# Mutating a minibinder against a VapC family toxin

The target was a VapC family toxin from a Bacillota type II toxin-antitoxin system, or possibly one domain of it: MRYMLDTNMCIYAQKNNTNVINAIKEHWQEGLCISSITLAELEYGVQASVNVNKNTIALAKFLTIVDVLPFDDGAAIEYGKICADLRKKVHR

The starting design was a 68-residue minibinder: QSLRRRLRLRGYDAYYVRLRGFVFLQVFAKNSLDVVAFVMLPIDADASEREVDELLYRELERRYGIRR

The two are predicted to dock like this:
């Protein structure tokens, strides 16, 4: 079972937020993933940021430990299932 | 990947991504998220996996003393 991160969790992970890091450590061996939509949002955030170079490095480090799910019919179905299962939100 | 397999035999988990004309490698202690090395190198868009592995090994040895 894969553990899916949304955009906010990814941002907080890159900033070493304690709660998100602990959630990642708890679920890491299950496999971490993000959608291609989340990736696009993260890339936009880097390009819009004050320090693009620093934030590119931070994003790249994060991407080494997550799988990016391709956007297709199967990914859309899986995204729907994961979102339904993730009704319990990670608290800040 | 040949680099990942060889490093795993030596007690490391290694992962890399290509982004914006660079390769970014993180090397962890086996079965953990404890980072022991980080490498960032420019690469050609058409570089093969073997070429990338070679560049990464050279840099790992130079900066961290991690041999093949």
């Amino acid at each position: 079972m894969r553990y899916m991160l949304d955009t906010n969790m990814c941002i907080y992970a890159q900033k070493n937020n304690t709660n998100v890091i602990n959630a990642i450590k708890e679920h890491w061996q299950e496999g971490l993933c993000i959608s291609s939509i989340t990736l696009a949002e993260l890339e936009y955030g880097v390009q819009a940021s004050v320090n693009v170079n620093k934030n590119t490095i931070a994003l790249a480090k994060f991407l080494t430990i997550v799988d990016v799910l391709p956007f297709d019919d199967g990914a859309a179905i899986e995204y729907g299932k994961i979102c339904a299962d993730l009704r319990k939100k990670v608290h800040r | 990947q040949s680099l990942r397999r060889r490093l795993r035999l030596r007690g490391y988990d290694a992962y890399y991504v290509r982004l914006r004309g660079f390769v970014f490698l993180q090397v962890f202690a086996k079965n953990s998220l404890d980072v022991v090395a980080f490498v960032m190198l420019p690469i050609d868009a058409d570089a093969s996996e073997r070429e990338v592995d070679e560049l990464l090994y050279r840099e790992l040895e130079r900066r961290y003393g991690i041999r093949r």

The site centered on a target helix carrying T56, I57, A60, K61, L63, T64 and I65, with W28 and the strand residues D67 and V68 nearby. The binder covered this largely nonpolar surface with three strands and their loops. Nothing here was measured: the structures were predicted, and each mutation's effect was inferred from how a model rated the interface.

## G11→K/Y15→W

The first mutant, with a loop lysine and a larger ring on strand 1, was predicted to strengthen binding greatly. K11 made no steady contact, and W15 lay against target T64 just as tyrosine had. The gains came elsewhere: binder L3 reached target L63, and binder R4 hydrogen-bonded to the backbone of target T64. The benefit may therefore have been indirect. Both mutations were carried forward.

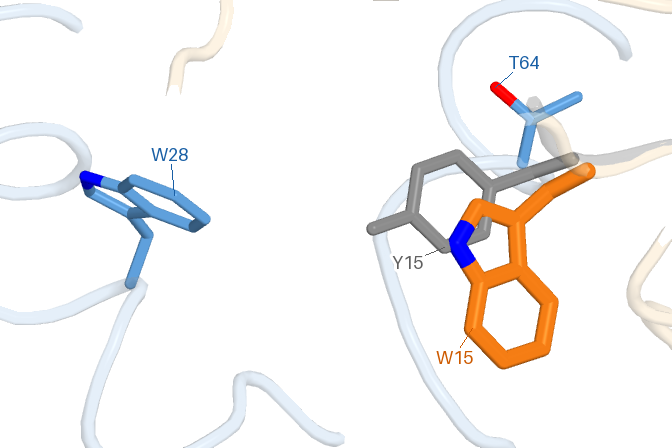
Y15→W near target W28 and T64, with the old side chain gray, the new one orange and target residues blue. These views use one predicted model apiece and draw its polar contacts as dashes; the description keeps to bonds found in a majority of the models.

## R4→S/L19→F

The calculation strongly disfavored serine in the N-terminal loop with phenylalanine on strand 1. S4 lost arginine's backbone hydrogen bond to target T64, its packing against V66 and its salt bridge to D67. F19 touched more of the target helix than leucine had, but the extra contact did not rescue the pair.

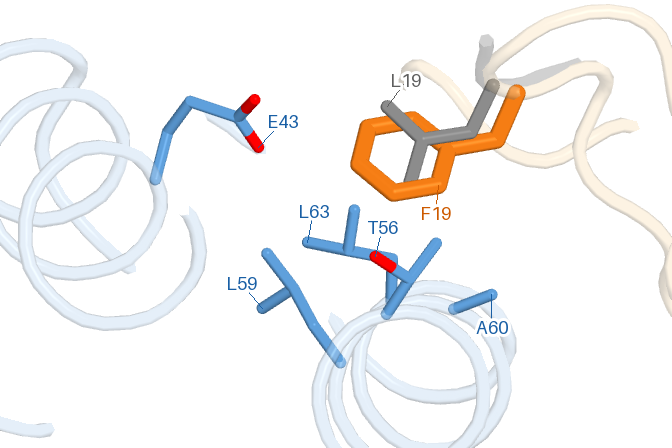
L19→F beside target T56, L59, A60 and L63.

## W15→Q/F28→S

Making two aromatic strand residues polar left the binder far less likely to bind, by the model. Q15 still touched target T64, but S28 no longer reached target I65, and binder Q26 lost its hydrogen bond to the backbone of target K61. Uncovering nonpolar surface was a plausible cost.

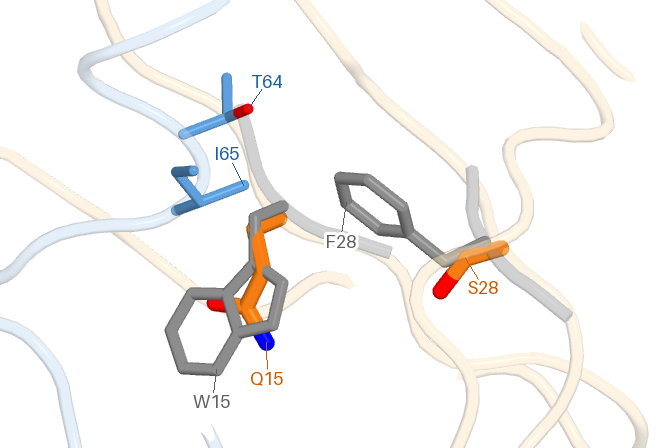
W15→Q/F28→S with target T64 and I65.

## R4→Y/R20→L

Replacing two loop arginines was predicted to weaken binding sharply. R4 had gripped target T64, V66 and D67, while R20 had hydrogen-bonded to target T56. The mutant could not be placed reliably, perhaps because polar anchors at both ends of the site went together.

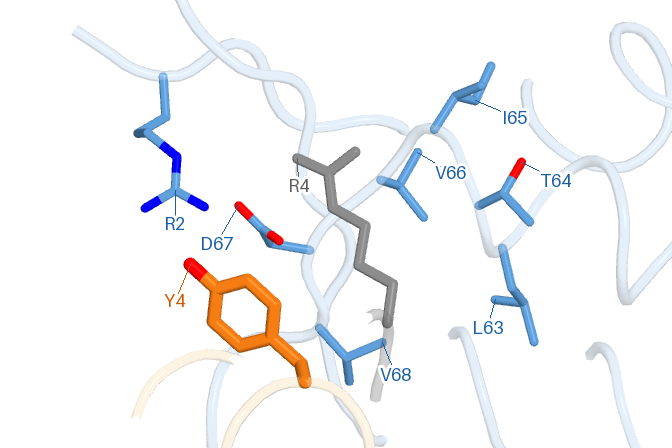
R4→Y laid onto the earlier pose, near target T64, V66 and D67.

## L33→I/F38→L

These hydrophobic swaps, in a loop and on strand 3, were disfavored by the calculation. I33 kept its contact with target W28 and added K25. L38, however, no longer met target K61, whose long carbon chain may suit a broad ring better.

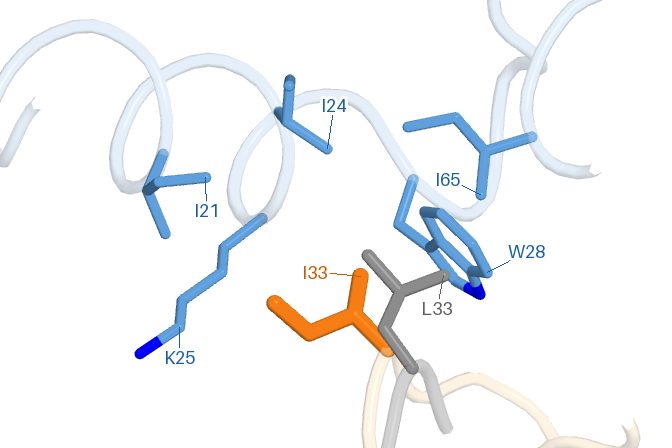
L33→I among target I24, K25 and W28.

## R4→E/M40→L

Predicted binding fell steeply with a charge reversal at position 4 and leucine on strand 3. No trustworthy pose emerged. Glutamate would be expected to repel target D67, arginine's former partner, though changing M40 may also have disturbed packing against target I57.

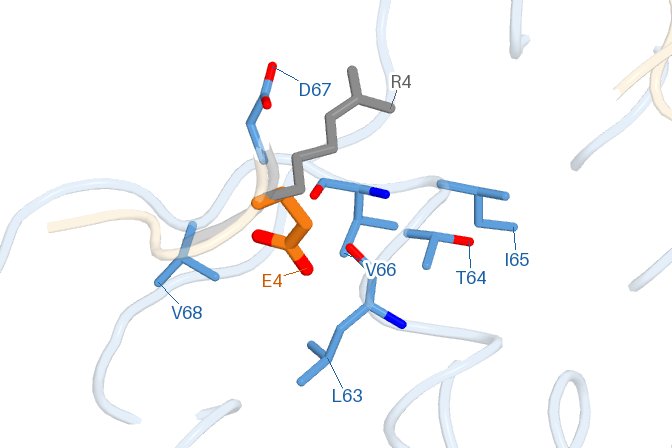
R4→E overlaid on the earlier pose, beside target T64, V66 and D67.

## R4→K/W15→Y

Lysine at position 4, with tyrosine restored at 15, left predicted binding about the same. K4 lost the backbone hydrogen bond but kept the salt bridge to target D67 and the packing against T64 and V66. Y15 still covered target T64. A long, positive side chain at 4 and either ring at 15 seemed sufficient. The best design so far stayed unchanged.

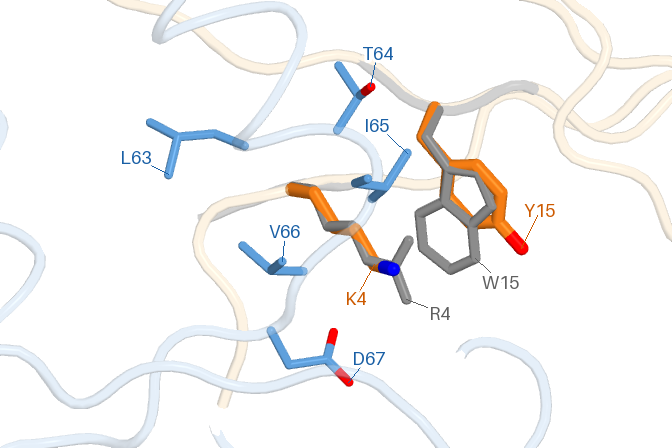
R4→K/W15→Y along target residues L63 to D67.

## S2→R/F24→L

By the model, a mutant with arginine near the N-terminus and leucine on strand 2 was much less likely to bind. R2 gained a salt bridge to target D67, but L24 lost the ring's contacts with target I57 and A60, and the binder shifted. A peripheral charge pair apparently could not replace central packing.

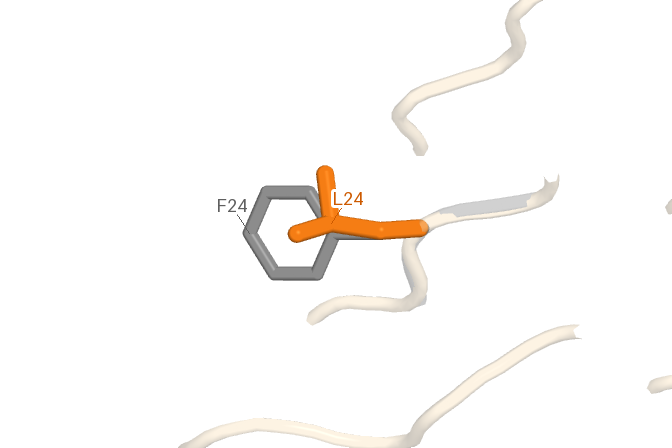
F24→L with the old binder laid onto the new pose and no target residue close enough to draw.

## R20→A/M40→L

Trimming the loop arginine to alanine, alongside leucine at 40, was heavily disfavored by the calculation. The original residues had touched target T56 and I57, respectively. The mutant's placement was too uncertain to show which change mattered.

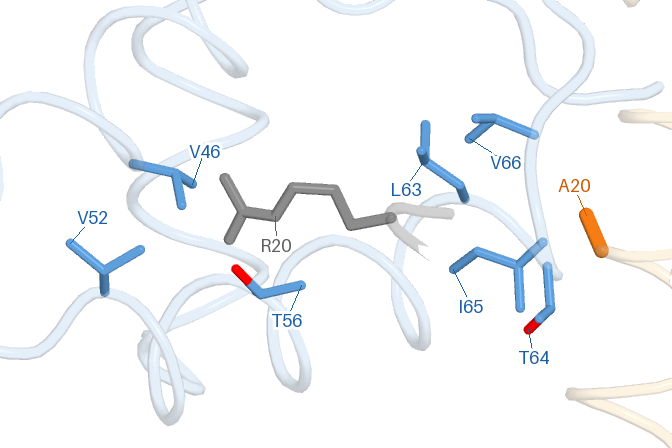
R20→A superimposed on the earlier pose, with target residues including V52 and T56.

## S2→N/M40→Q

Two amide side chains, near the N-terminus and on strand 3, were predicted to strengthen binding. Where serine had only grazed target V68, N2 packed against target D67 and hydrogen-bonded to it, a natural pairing of amide and carboxylate. Q40 preserved methionine's contact with target I57, which binder F38 now touched too. Neither mutation was tested alone, and both joined the best design so far.

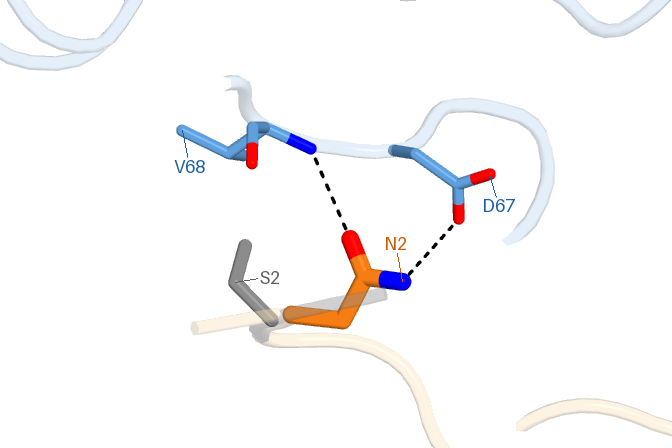
S2→N next to target D67 and V68.

## F28→V/S32→M

Binding became far less likely in the model with valine on strand 2 and methionine in the following loop. F28 had covered target I65, while S32 had only brushed target W28. There was no dependable pose to inspect, but as with F28→S, a smaller residue may have left I65 exposed.

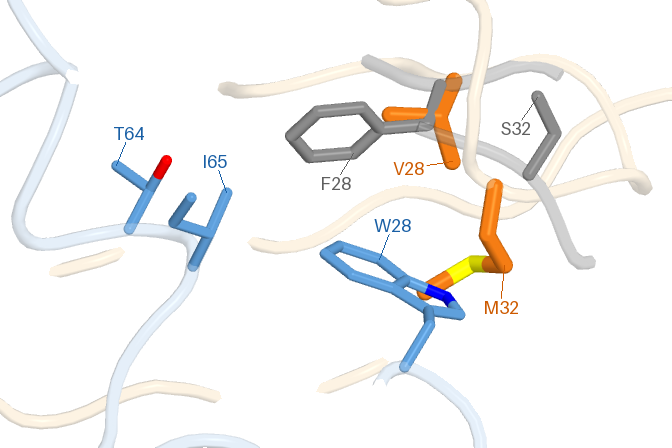
F28→V/S32→M with target W28, T64 and I65.

## R20→F/F38→L

The calculation disfavored adding a ring at loop position 20 while removing one from strand 3. F20 rested against target T56 without arginine's hydrogen bond, and L38 lost touch with target I57 and K61. Both mutants containing F38→L thus lost packing there, which suggested that the ring was useful.

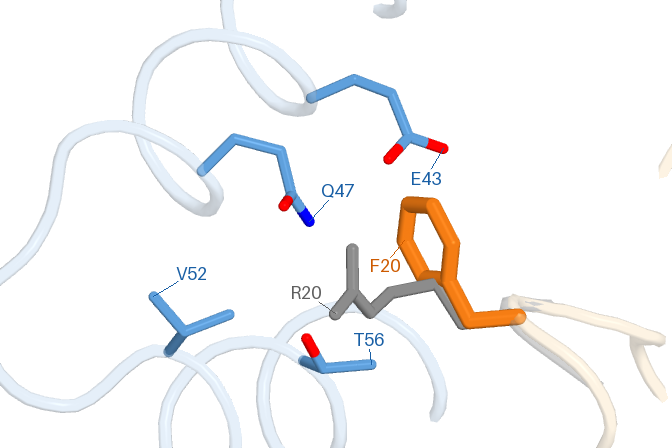
R20→F near target E43, Q47, V52 and T56.

## R4→F/Q40→R

Phenylalanine at 4 with arginine at 40 was predicted to weaken binding greatly, and the model found no convincing pose. Phenylalanine could not supply a salt bridge to target D67, and a charged R40 may have been a poor neighbor for target I57.

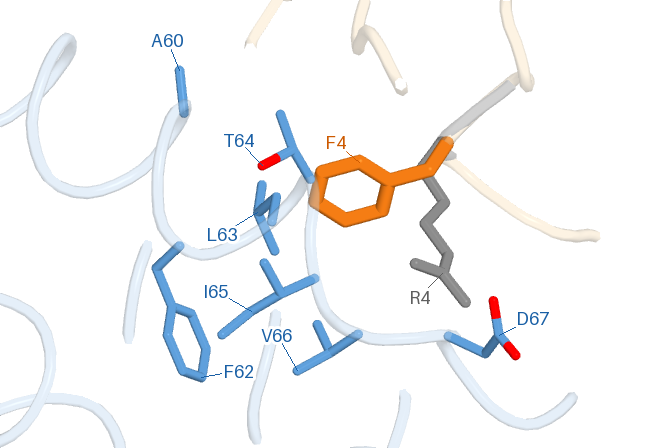
R4→F placed on the earlier pose, by target T64, V66 and D67.

## K30→P/L33→A

These two loop mutations were strongly disfavored by the calculation. K30 had made no lasting contact, whereas L33 had leaned on target K25 and W28. The new pose was uncertain, but alanine may have been too short to reach them, or proline may have distorted the loop.

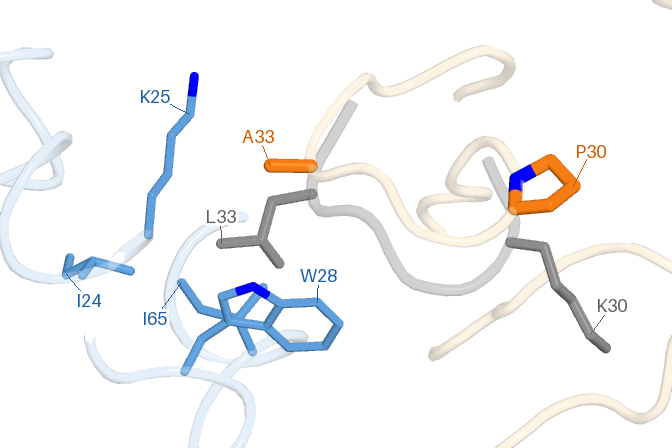
K30→P/L33→A laid onto the earlier pose, near target K25 and W28.

## L3→I/Y16→A

Predicted binding hardly changed with isoleucine in the N-terminal loop and alanine on strand 1. I3 kept target V68 and traded L39 for L63, staying in hydrophobic company. Y16 had only skimmed target T64, so its ring was probably dispensable. Neither mutation was kept.

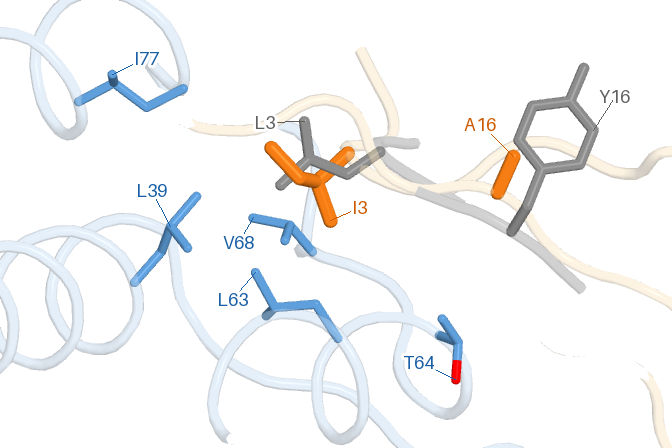
L3→I/Y16→A with target L39, L63, T64 and V68.

## R4→L/L19→D

Leucine at 4 and aspartate on strand 1 made binding much less likely, by the model. Although no pose was reliable, chemistry suggested two costs. L4 had no charge to pair with target D67, and D19 put a carboxylate where leucine had nestled against target T56, L59 and A60.

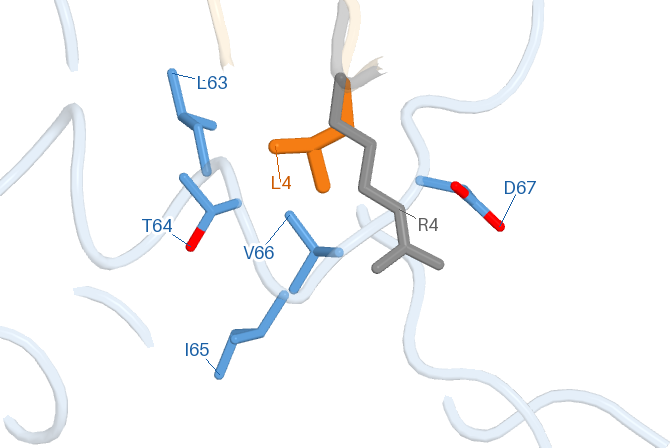
R4→L overlaid on the earlier pose, along target L63 to D67.

## L19→F/S32→E

Phenylalanine at 19, now paired with a loop glutamate, was predicted to weaken binding. F19 touched the same target residues as leucine, and E32 remained at the fringe of target W28, so the local contacts did not explain the result. Elsewhere, binder L3 lost target L39 and binder F38 lost target I57, hinting at a poorer overall fit.

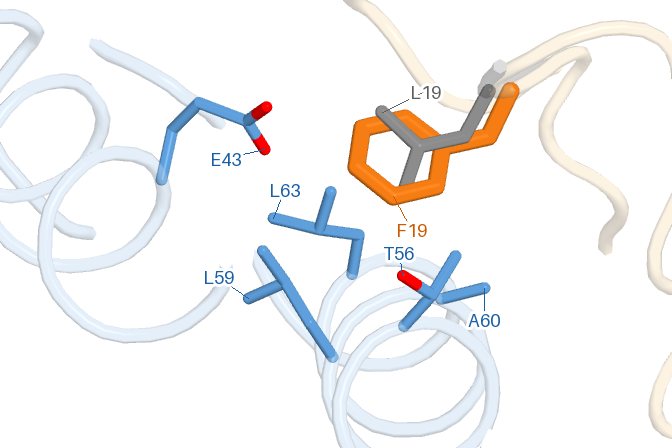
L19→F against target T56, L59, A60 and L63.

## R20→Q/Q26→F

The calculation strongly disfavored glutamine at loop position 20 with phenylalanine on strand 2. Q20 hydrogen-bonded to target E43 instead of T56. F26 packed against target A60, K61 and T64, but could not reproduce glutamine's hydrogen bonds to T64 and the K61 backbone. Those polar links may have been worth more than added bulk.

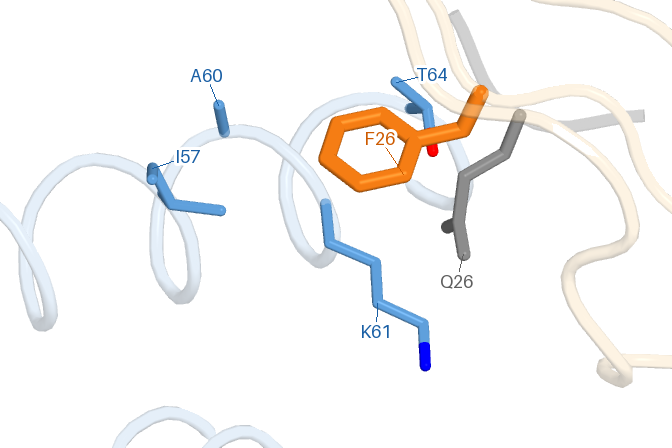
Q26→F facing target I57, A60, K61 and T64.

## The final design

The best design overall carried S2→N/G11→K/Y15→W/M40→Q and was predicted to bind far better than the start: QNLRRRLRLRKYDAWYVRLRGFVFLQVFAKNSLDVVAFVQLPIDADASEREVDELLYRELERRYGIRR

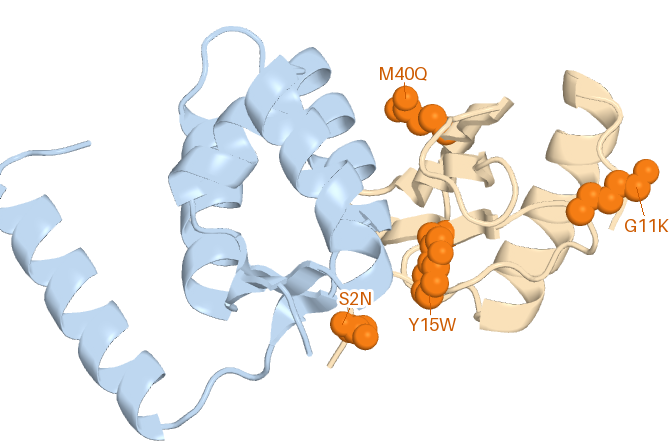
The final complex, with the target pale blue, the binder pale orange and side chains that differ from the start as orange spheres.

## What this target wants from a binder

Because mutations came in pairs, preferences at single positions remain inferences. The predictions favored a hydrophobic sheet over the target helix: binder V17 and L19 around target A60, tryptophan or tyrosine at 15 against target T64, and phenylalanines at 24, 28 and 38 covering target I57, K61 and I65. Binder L33 extended this surface to target K25 and W28.

They also favored specific polar contacts. Binder position 4 suited arginine or lysine, paired with target D67, which binder N2 also hydrogen-bonded. Binder Q26 bonded to target K61 and T64, and binder R20 to target T56, while the neutral Q40 fitted beside target I57.

By the model, the changes to avoid were removing the binder's positive charge at 4, shrinking those phenylalanines, replacing R20 or Q26, and putting a ring or a negative charge at 19. Extra contacts elsewhere did not make up for them.